The surface that this nanobody covered was a patch of strands and neighbouring loops on a META domain-containing protein from Aestuariicella, possibly a single domain of the full protein. Nothing was tested at the bench, so all structures and effects on binding were model predictions.

Target sequence: MARQIIPTTCLLALVLGGGCTMKDDAQSAQTLSGVWHVDYIEGRGVIDNSPAHYQFHADNQLSGHATCNQFSGAYSVEQGEITIGELATTRKMCPPALMEQEQRLLEALKRVKRWKTDNGLMYLFDANGAELFRGGPWNK

Starting nanobody: QVQLQESGGGLVQAGGSLRLSCAASGSVISSGDTTWYRQAPGKQREWVATMTDDGQTLYASSVEGRFTLSRDNAKNTVYLQMNSLKPEDTAVYYCNLWIGRDMYWGQGTQVTVSS

Computed backbone of the complex, before any changes:
Amino acid sequence: MARQIIPTTCLLALVLGGGCTMKDDAQSAQTLSGVWHVDYIEGRGVIDNSPAHYQFHADNQLSGHATCNQFSGAYSVEQGEITIGELATTRKMCPPALMEQEQRLLEALKRVKRWKTDNGLMYLFDANGAELFRGGPWNK
Amino acid sequence: QVQLQESGGGLVQAGGSLRLSCAASGSVISSGDTTWYRQAPGKQREWVATMTDDGQTLYASSVEGRFTLSRDNAKNTVYLQMNSLKPEDTAVYYCNLWIGRDMYWGQGTQVTVSS
């Protein structure tokens, strides 16, 4: 008995190439929602027990913890691309290691353009596809 | 061992007001950042407002202008004054305190806003 399960549409998309790029543009904004720890910033691991996290809210608000200070701002998503607006922050002073990590986080956050979830992790990328953030869900 | 207890929730008509309290055991409320989150049934927990250890505040746009944080260090308590309440403010409200490497949660208090 032969069961015909042929991914013919996938092969056609590969031949045209354009199909693969259109699939990337179809990412749902709903997969962006949730509270995510920041575990890596541009490939560097965060400090031990870092409080850094972010949340993209359904009402186009972004909020989070940048290591020392809290932040908030607006975001929008069009055709699978995130645009993050200006960020408001608190202005606490913390030890230099925390301030350094915070600066890296806030600077990278302004460059975020795309996202992907994979195996329960959130990845955020710049316009060139370079990884800016990686982290797991905030379960606590 | 820090414990947090929220209070002040209840049932209120739209347009009404409630004041939530987050009381910490010990004298630690000003040693960290206090954040209010809320969670409606079937939805993810969402951020509401944060007060830093030195008293700076940030608010979600959905509550800015209606909700106000304050703190009484002598009572080891952070308050969330909620005015002009709307049915969409209905949720369990959770207090969170972050001190250094440690994070503490309260048990939550129910706020229900009827139309």
């Amino acid at each position: 008995m032969a069961r015909q399960i042929i991914p013919t549409t996938c092969l056609l998309a590969l031949v045209l190439g354009g199909g693969c790029t259109m699939k990337d543009d179809a990412q749902s904004a709903q997969t962006l929602s949730g509270v995510w720890h920041v575990d890596y910033i541009e490939g560097r691991g965060v400090i031990d027990n870092s409080p850094a996290h972010y949340q993209f809210h359904a009402d186009n608000q972004l909020s989070g913890h940048a290591t020392c200070n809290q932040f908030s701002g607006a975001y929008s998503v069009e055709q699978g691309e995130i645009t993050i607006g200006e960020l408001a922050t608190t202005r606490k002073m913390c030890p230099p290691a925390l301030m350094e990590q915070e600066q890296r986080l806030l600077e990278a956050l302004k460059r975020v353009k795309r996202w992907k979830t994979d195996n329960g992790l959130m990845y955020l990328f710049d316009a060139n596809g370079a990884e800016l953030f990686r982290g797991g869900p905030w379960n606590k | 061992q820090v414990q947090l207890q929220e209070s002040g929730g209840g049932l209120v008509q739209a347009g009404g007001s409630l004041r939530l309290s987050c009381a910490a055991s010990g004298s630690v409320i000003s040693s960290g950042d206090t954040t209010w989150y809320r969670q409606a049934p079937g939805k993810q927990r969402e951020w509401v407002a944060t007060m830093t250890d030195d008293g700076q505040t940030l608010y979600a746009s959905s509550v800015e202008g209606r909700f106000t944080l304050s703190r009484d260090n002598a009572k080891n308590t952070v308050y969330l004054q909620m005015n002009s309440l709307k049915p969409e403010d209905t949720a369990v409200y959770y207090c969170n305190l972050w001190i250094g490497r440690d994070m503490y949660w309260g048990q939550g208090t129910q706020v229900t806003v009827s139309s």

Residues were numbered sequentially along each chain, not by an antibody scheme. Each round edited the template, the best binder so far.

Round 1 tried Q56L in CDR2, where the glutamine lay against target T90 and R91 and hydrogen-bonded to the R91 backbone. The edit was predicted to compromise affinity severely. No reliable pose emerged, possibly because leucine cannot make that bond.

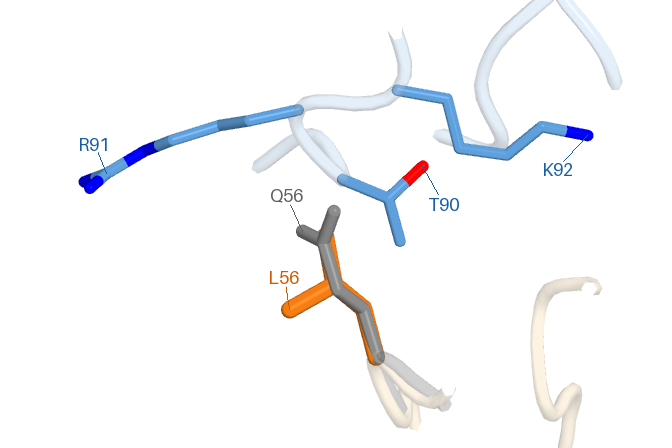
Q56L overlaid on the template pose near T90, R91 and K92, with the old side chain gray, the new one orange and target residues blue. Dashes in these pictures mark polar contacts in a single prediction; some don't hold up in repeat predictions, and the text doesn't count them.

Round 2 tested T50W, at a CDR2 threonine resting on target Q70. With this edit, computed affinity fell steeply. The model could not place the binder with confidence, which suggested too little room for an indole ring.

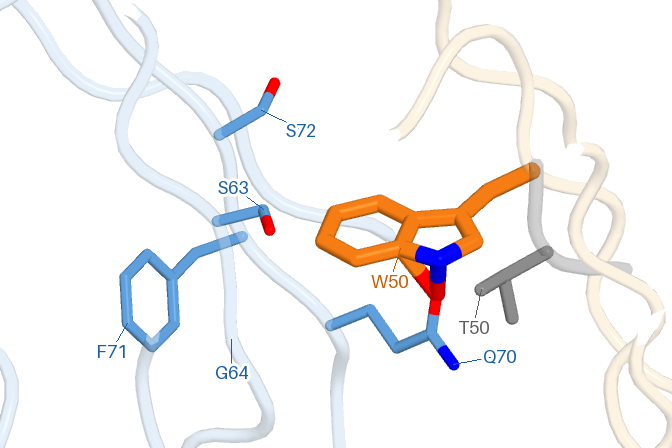
T50W with target S63, G64, Q70, F71 and S72.

Round 3 made D33F in CDR1, where the aspartate formed a salt bridge with target K92. In the model, binding appeared far weaker. No dependable pose was found, and the loss of the charge pair was a likely cause.

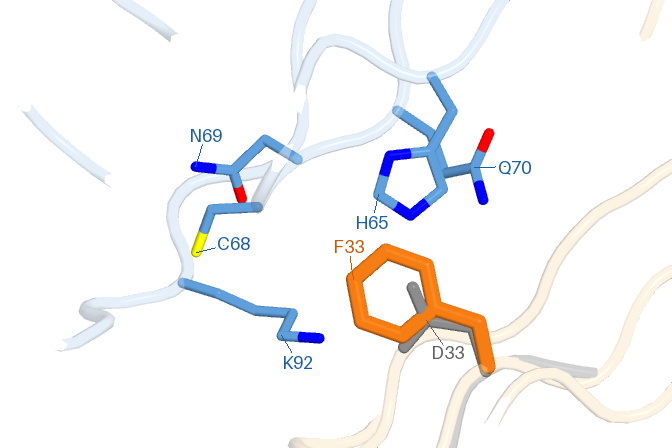
D33F overlaid on the template pose near target H65, C68, N69, Q70 and K92.

Round 4 tried D53A, at a CDR2 aspartate that also paired with target K92. The edit boosted predicted affinity and was carried into the template. Alanine made no lasting contact, while binder S61 gained a backbone hydrogen bond to target Q61. With D33 still available to the lysine, a second carboxylate may not have repaid the cost of shedding its water.

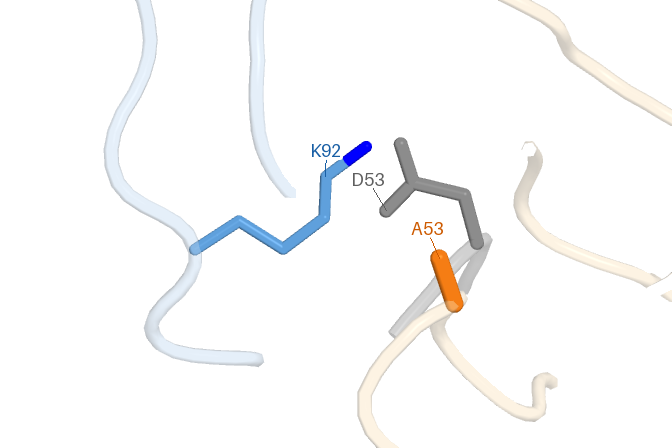
D53A with target K92.

Round 5 tested Y59R, at a CDR2 tyrosine that only grazed target S72. Affinity was expected to drop sharply in this variant. Its pose was uncertain, and so slight an original contact did not explain the result.

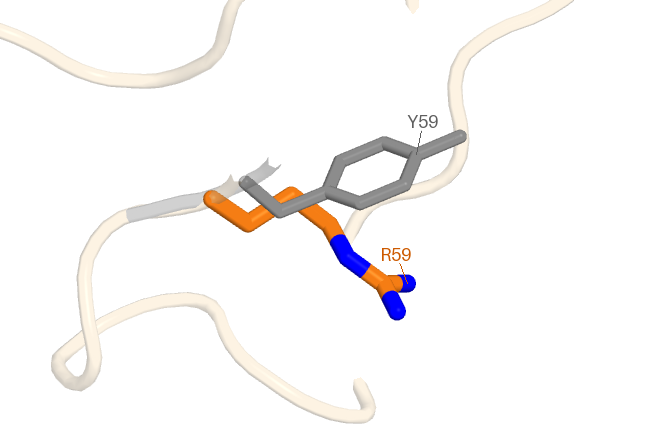
Y59R, with no target residue near enough to be drawn.

Round 6 made T52W in CDR2, where the threonine sat against target T90 and K92. The prediction pointed to much poorer binding. No convincing complex formed, perhaps because tryptophan crowded this target loop.

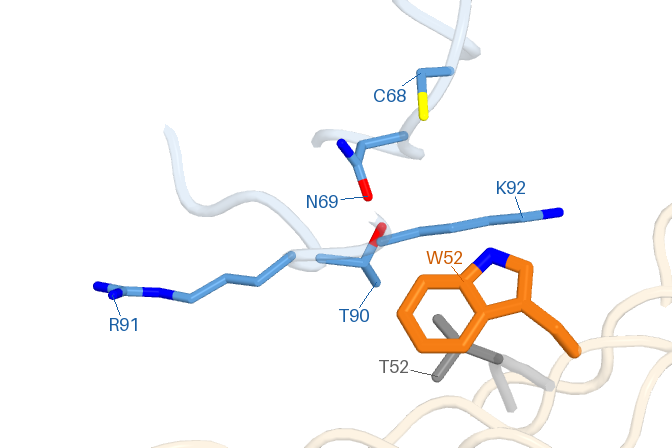
T52W with target C68, N69, T90, R91 and K92.

Round 7 tried T52D, at the same threonine beside target T90 and K92. This edit cut modelled affinity heavily. The pose was again unreliable, despite the nearby lysine. With both replacements failing, the site seemed to prefer a small, neutral side chain.

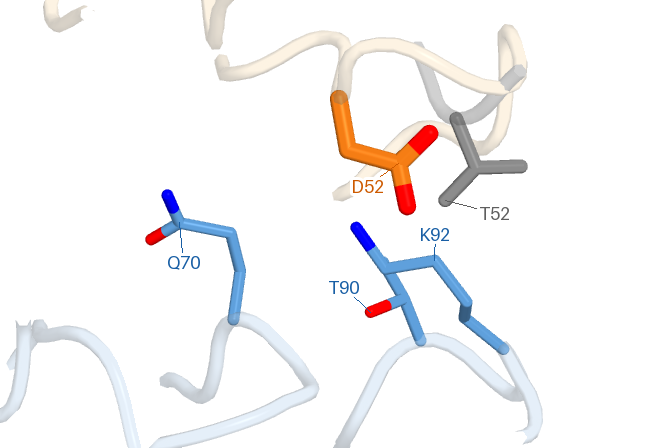
T52D with target Q70, T90 and K92.

Round 8 tested W98L in CDR3, where the tryptophan pressed on target P51 and W138. With leucine there, predicted affinity rose greatly, and the edit joined the template. The leucine touched target P51 and H65. In the framework, Y37 gained contact with target W138, the W47 backbone hydrogen-bonded to target Q55, and S61 bonded to target D59. The smaller side chain probably let the framework settle closer while keeping the site nonpolar.

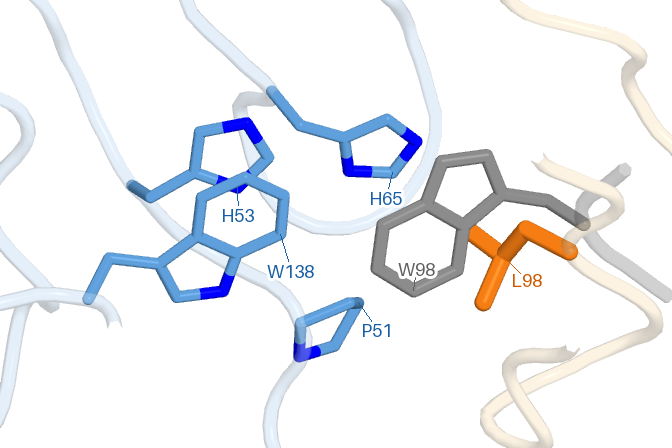
W98L with target P51, H53, H65 and W138.

Round 9 made L58V, at a CDR2 leucine nestled among target Q70, F71, A88, T89 and T90. By the model's account, binding suffered badly. No trustworthy pose remained. Valine is also hydrophobic, but it is shorter and branches next to the backbone, so it probably could not fill the site.

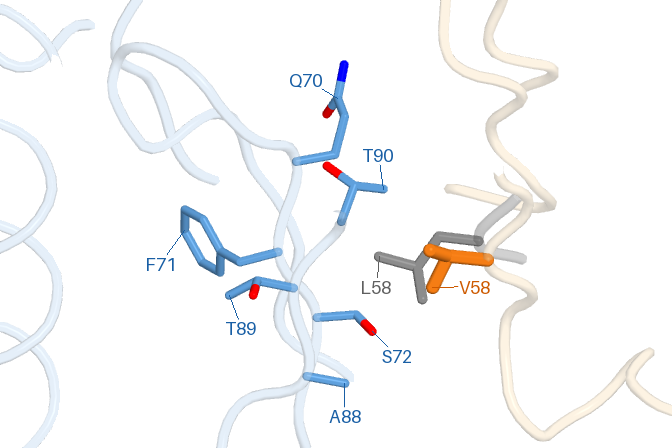
L58V with target Q70, F71, S72, A88, T89 and T90.

Round 10 repeated D33F on the current template, where the aspartate both leaned on target K92 and formed a salt bridge with it. The edit was predicted to cost a great deal of affinity. The binder again lacked a settled pose. With D53 gone, D33 had been the lysine's only acidic partner.

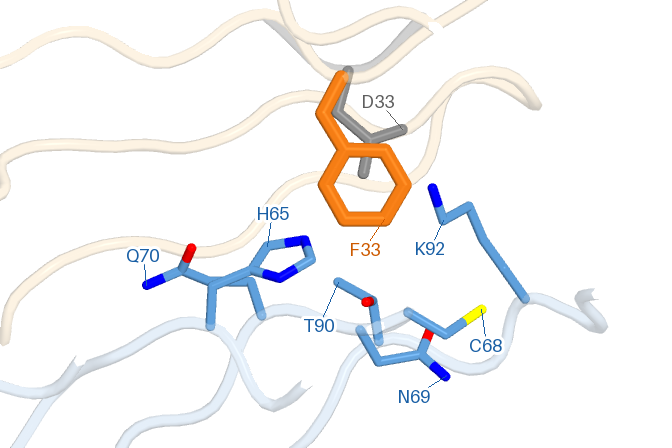
D33F overlaid on the template pose near target H65, C68, N69, Q70, T90 and K92.

Round 11 tried D33I, at the same partner of target K92. With isoleucine, expected affinity dropped a long way. No credible pose was found. Since an aliphatic residue failed as the aromatic one had, the missing charge seemed a likelier cause than ring bulk.

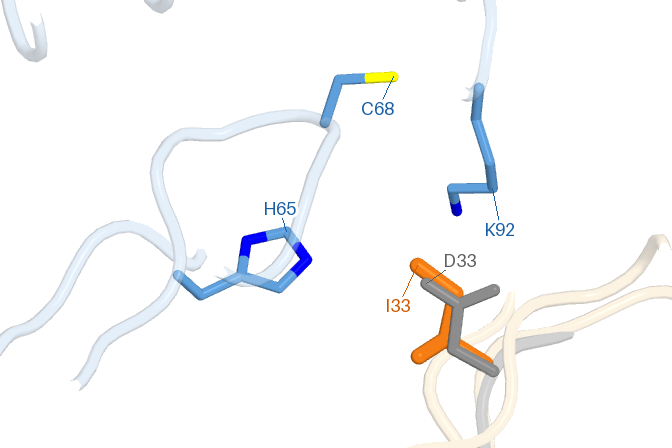
D33I overlaid on the template pose near target H65, C68 and K92.

Round 12 tested M103F in CDR3, where the methionine lay on target W138. In the model, the edit appeared neutral, and the template kept methionine. The ring reached target P51, H53, W138 and K140, and binder D102 gained a hydrogen bond to target N49. However, binder Q56 lost contact with target T90, and binder S61 lost its bond to target D59. Gains and losses may have cancelled.

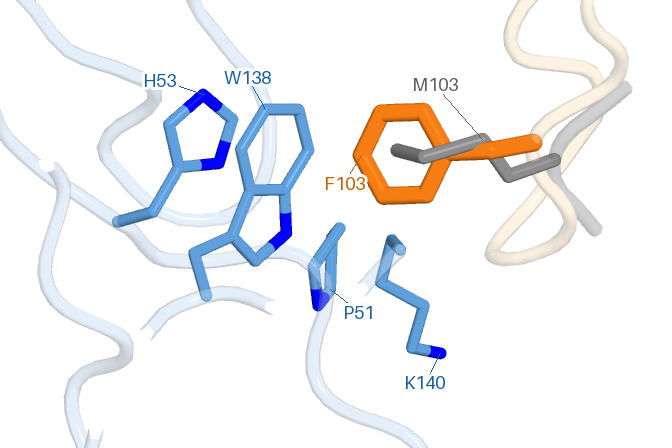
M103F with target P51, H53, W138 and K140.

Round 13 made R101L in CDR3. The arginine touched target I47 and N49 and hydrogen-bonded to the D48 backbone, while its own backbone bonded to N49. The edit raised computed affinity and entered the template alongside D53A and W98L. Leucine gave up those bonds but lay against target I47, N49 and P51, and binder R45 gained contact with target W138. Covering the nonpolar isoleucine and proline was probably worth more than the lost polar contacts.

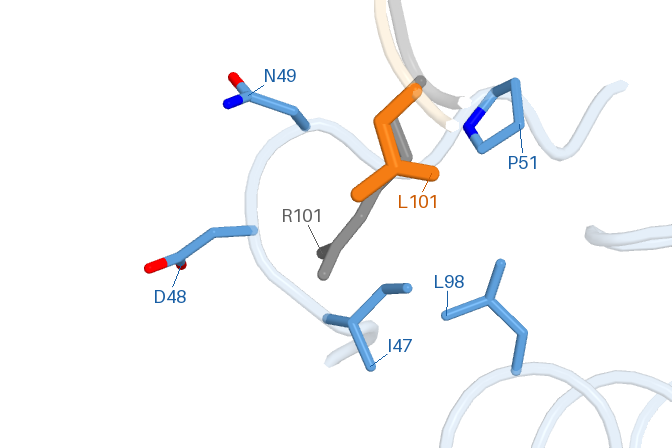
R101L with target I47, D48, N49, P51 and the target's own L98.

Round 14 returned to Q56L, with the glutamine still lying on target R91 and bonded to its backbone. In this setting, affinity was predicted to fall steeply. Leucine only brushed R91, binder D33 no longer packed against target K92, and binder L58 lost target A88. The glutamine's bond seemed to help hold its neighbours in place.

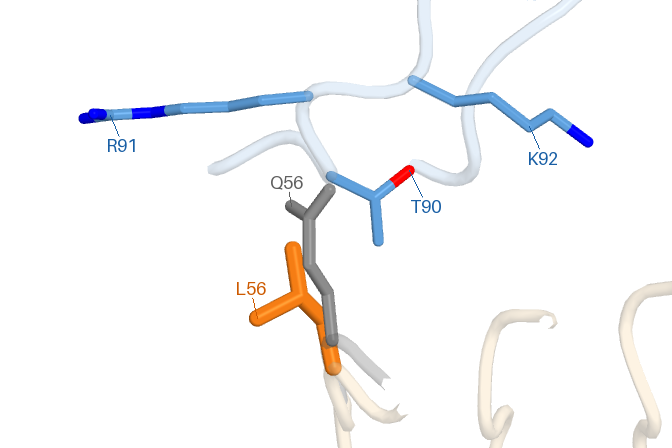
Q56L with target T90, R91 and K92.

Round 15 tried Q56R, at the same contact with target R91. Modelled binding appeared greatly weakened, and no firm pose emerged. Arginine can donate hydrogen bonds, but it is longer and would bring positive charge close to target R91 and K92. Taken with the leucine results, this suggested a need for a neutral, polar side chain.

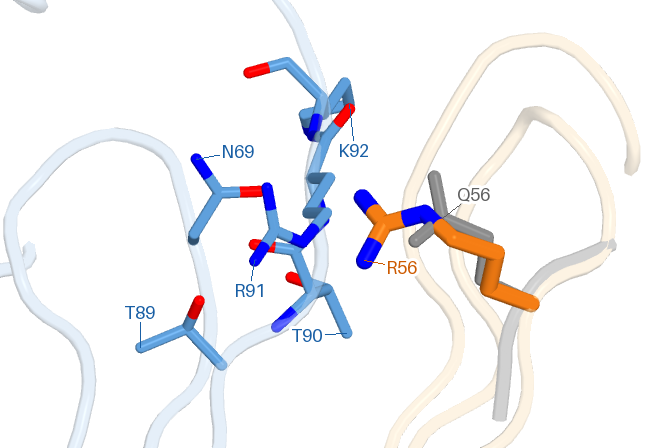
Q56R overlaid on the template pose near target N69, T89, T90, R91 and K92.

Round 16 tested L58P, at the leucine seated among target Q70, F71 and A88 to T90. The edit compromised predicted affinity severely. The binder adopted a different pose, in which proline had no persistent target contact. Like valine, proline presumably lacked leucine's reach, and it may also have distorted the backbone.

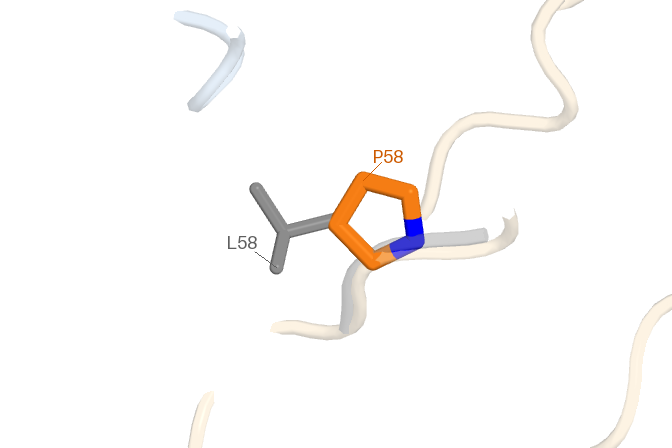
L58P with the old binder overlaid on the new pose and no target residue near enough to be drawn.

The best design overall was D53A+W98L+R101L. It had a confidently modelled interface and was predicted to bind far better than the starting nanobody.

Final nanobody: QVQLQESGGGLVQAGGSLRLSCAASGSVISSGDTTWYRQAPGKQREWVATMTADGQTLYASSVEGRFTLSRDNAKNTVYLQMNSLKPEDTAVYYCNLLIGLDMYWGQGTQVTVSS

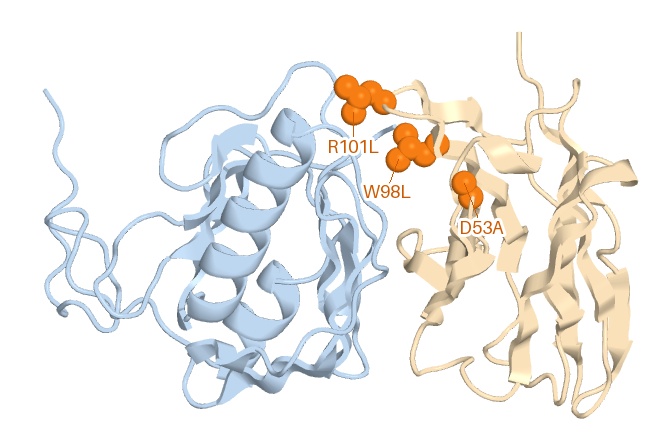
The whole final complex, with the target pale blue, the binder pale orange and the side chains that differ from the start as orange spheres.

Against the target's T90 to K92 loop and the strand around Q70, the predictions favored a precise fit from CDR1 and CDR2. That meant an acid at binder 33 for target K92, a glutamine at 56 for the R91 backbone, a leucine at 58 for the site around F71 and A88, and small threonines at 50 and 52. Binder 53 did better as alanine than as a second acid.

Around target I47, P51 and H65, the predictions favored medium-sized nonpolar side chains, with leucines at binder 98 and 101. Binder 103, on target W138, accepted methionine or phenylalanine. The framework also carried part of the interface: Y37, R45 and W105 met target W138, W47 lay on target S63, Q70 and S72, and S61 bonded to target D59 and Q61.

The choices to avoid, by these predictions, were hydrophobic residues at binder 33, tryptophan at 50, 52 or 98, aspartate at 52, leucine or arginine at 56, valine or proline at 58, and arginine at 59.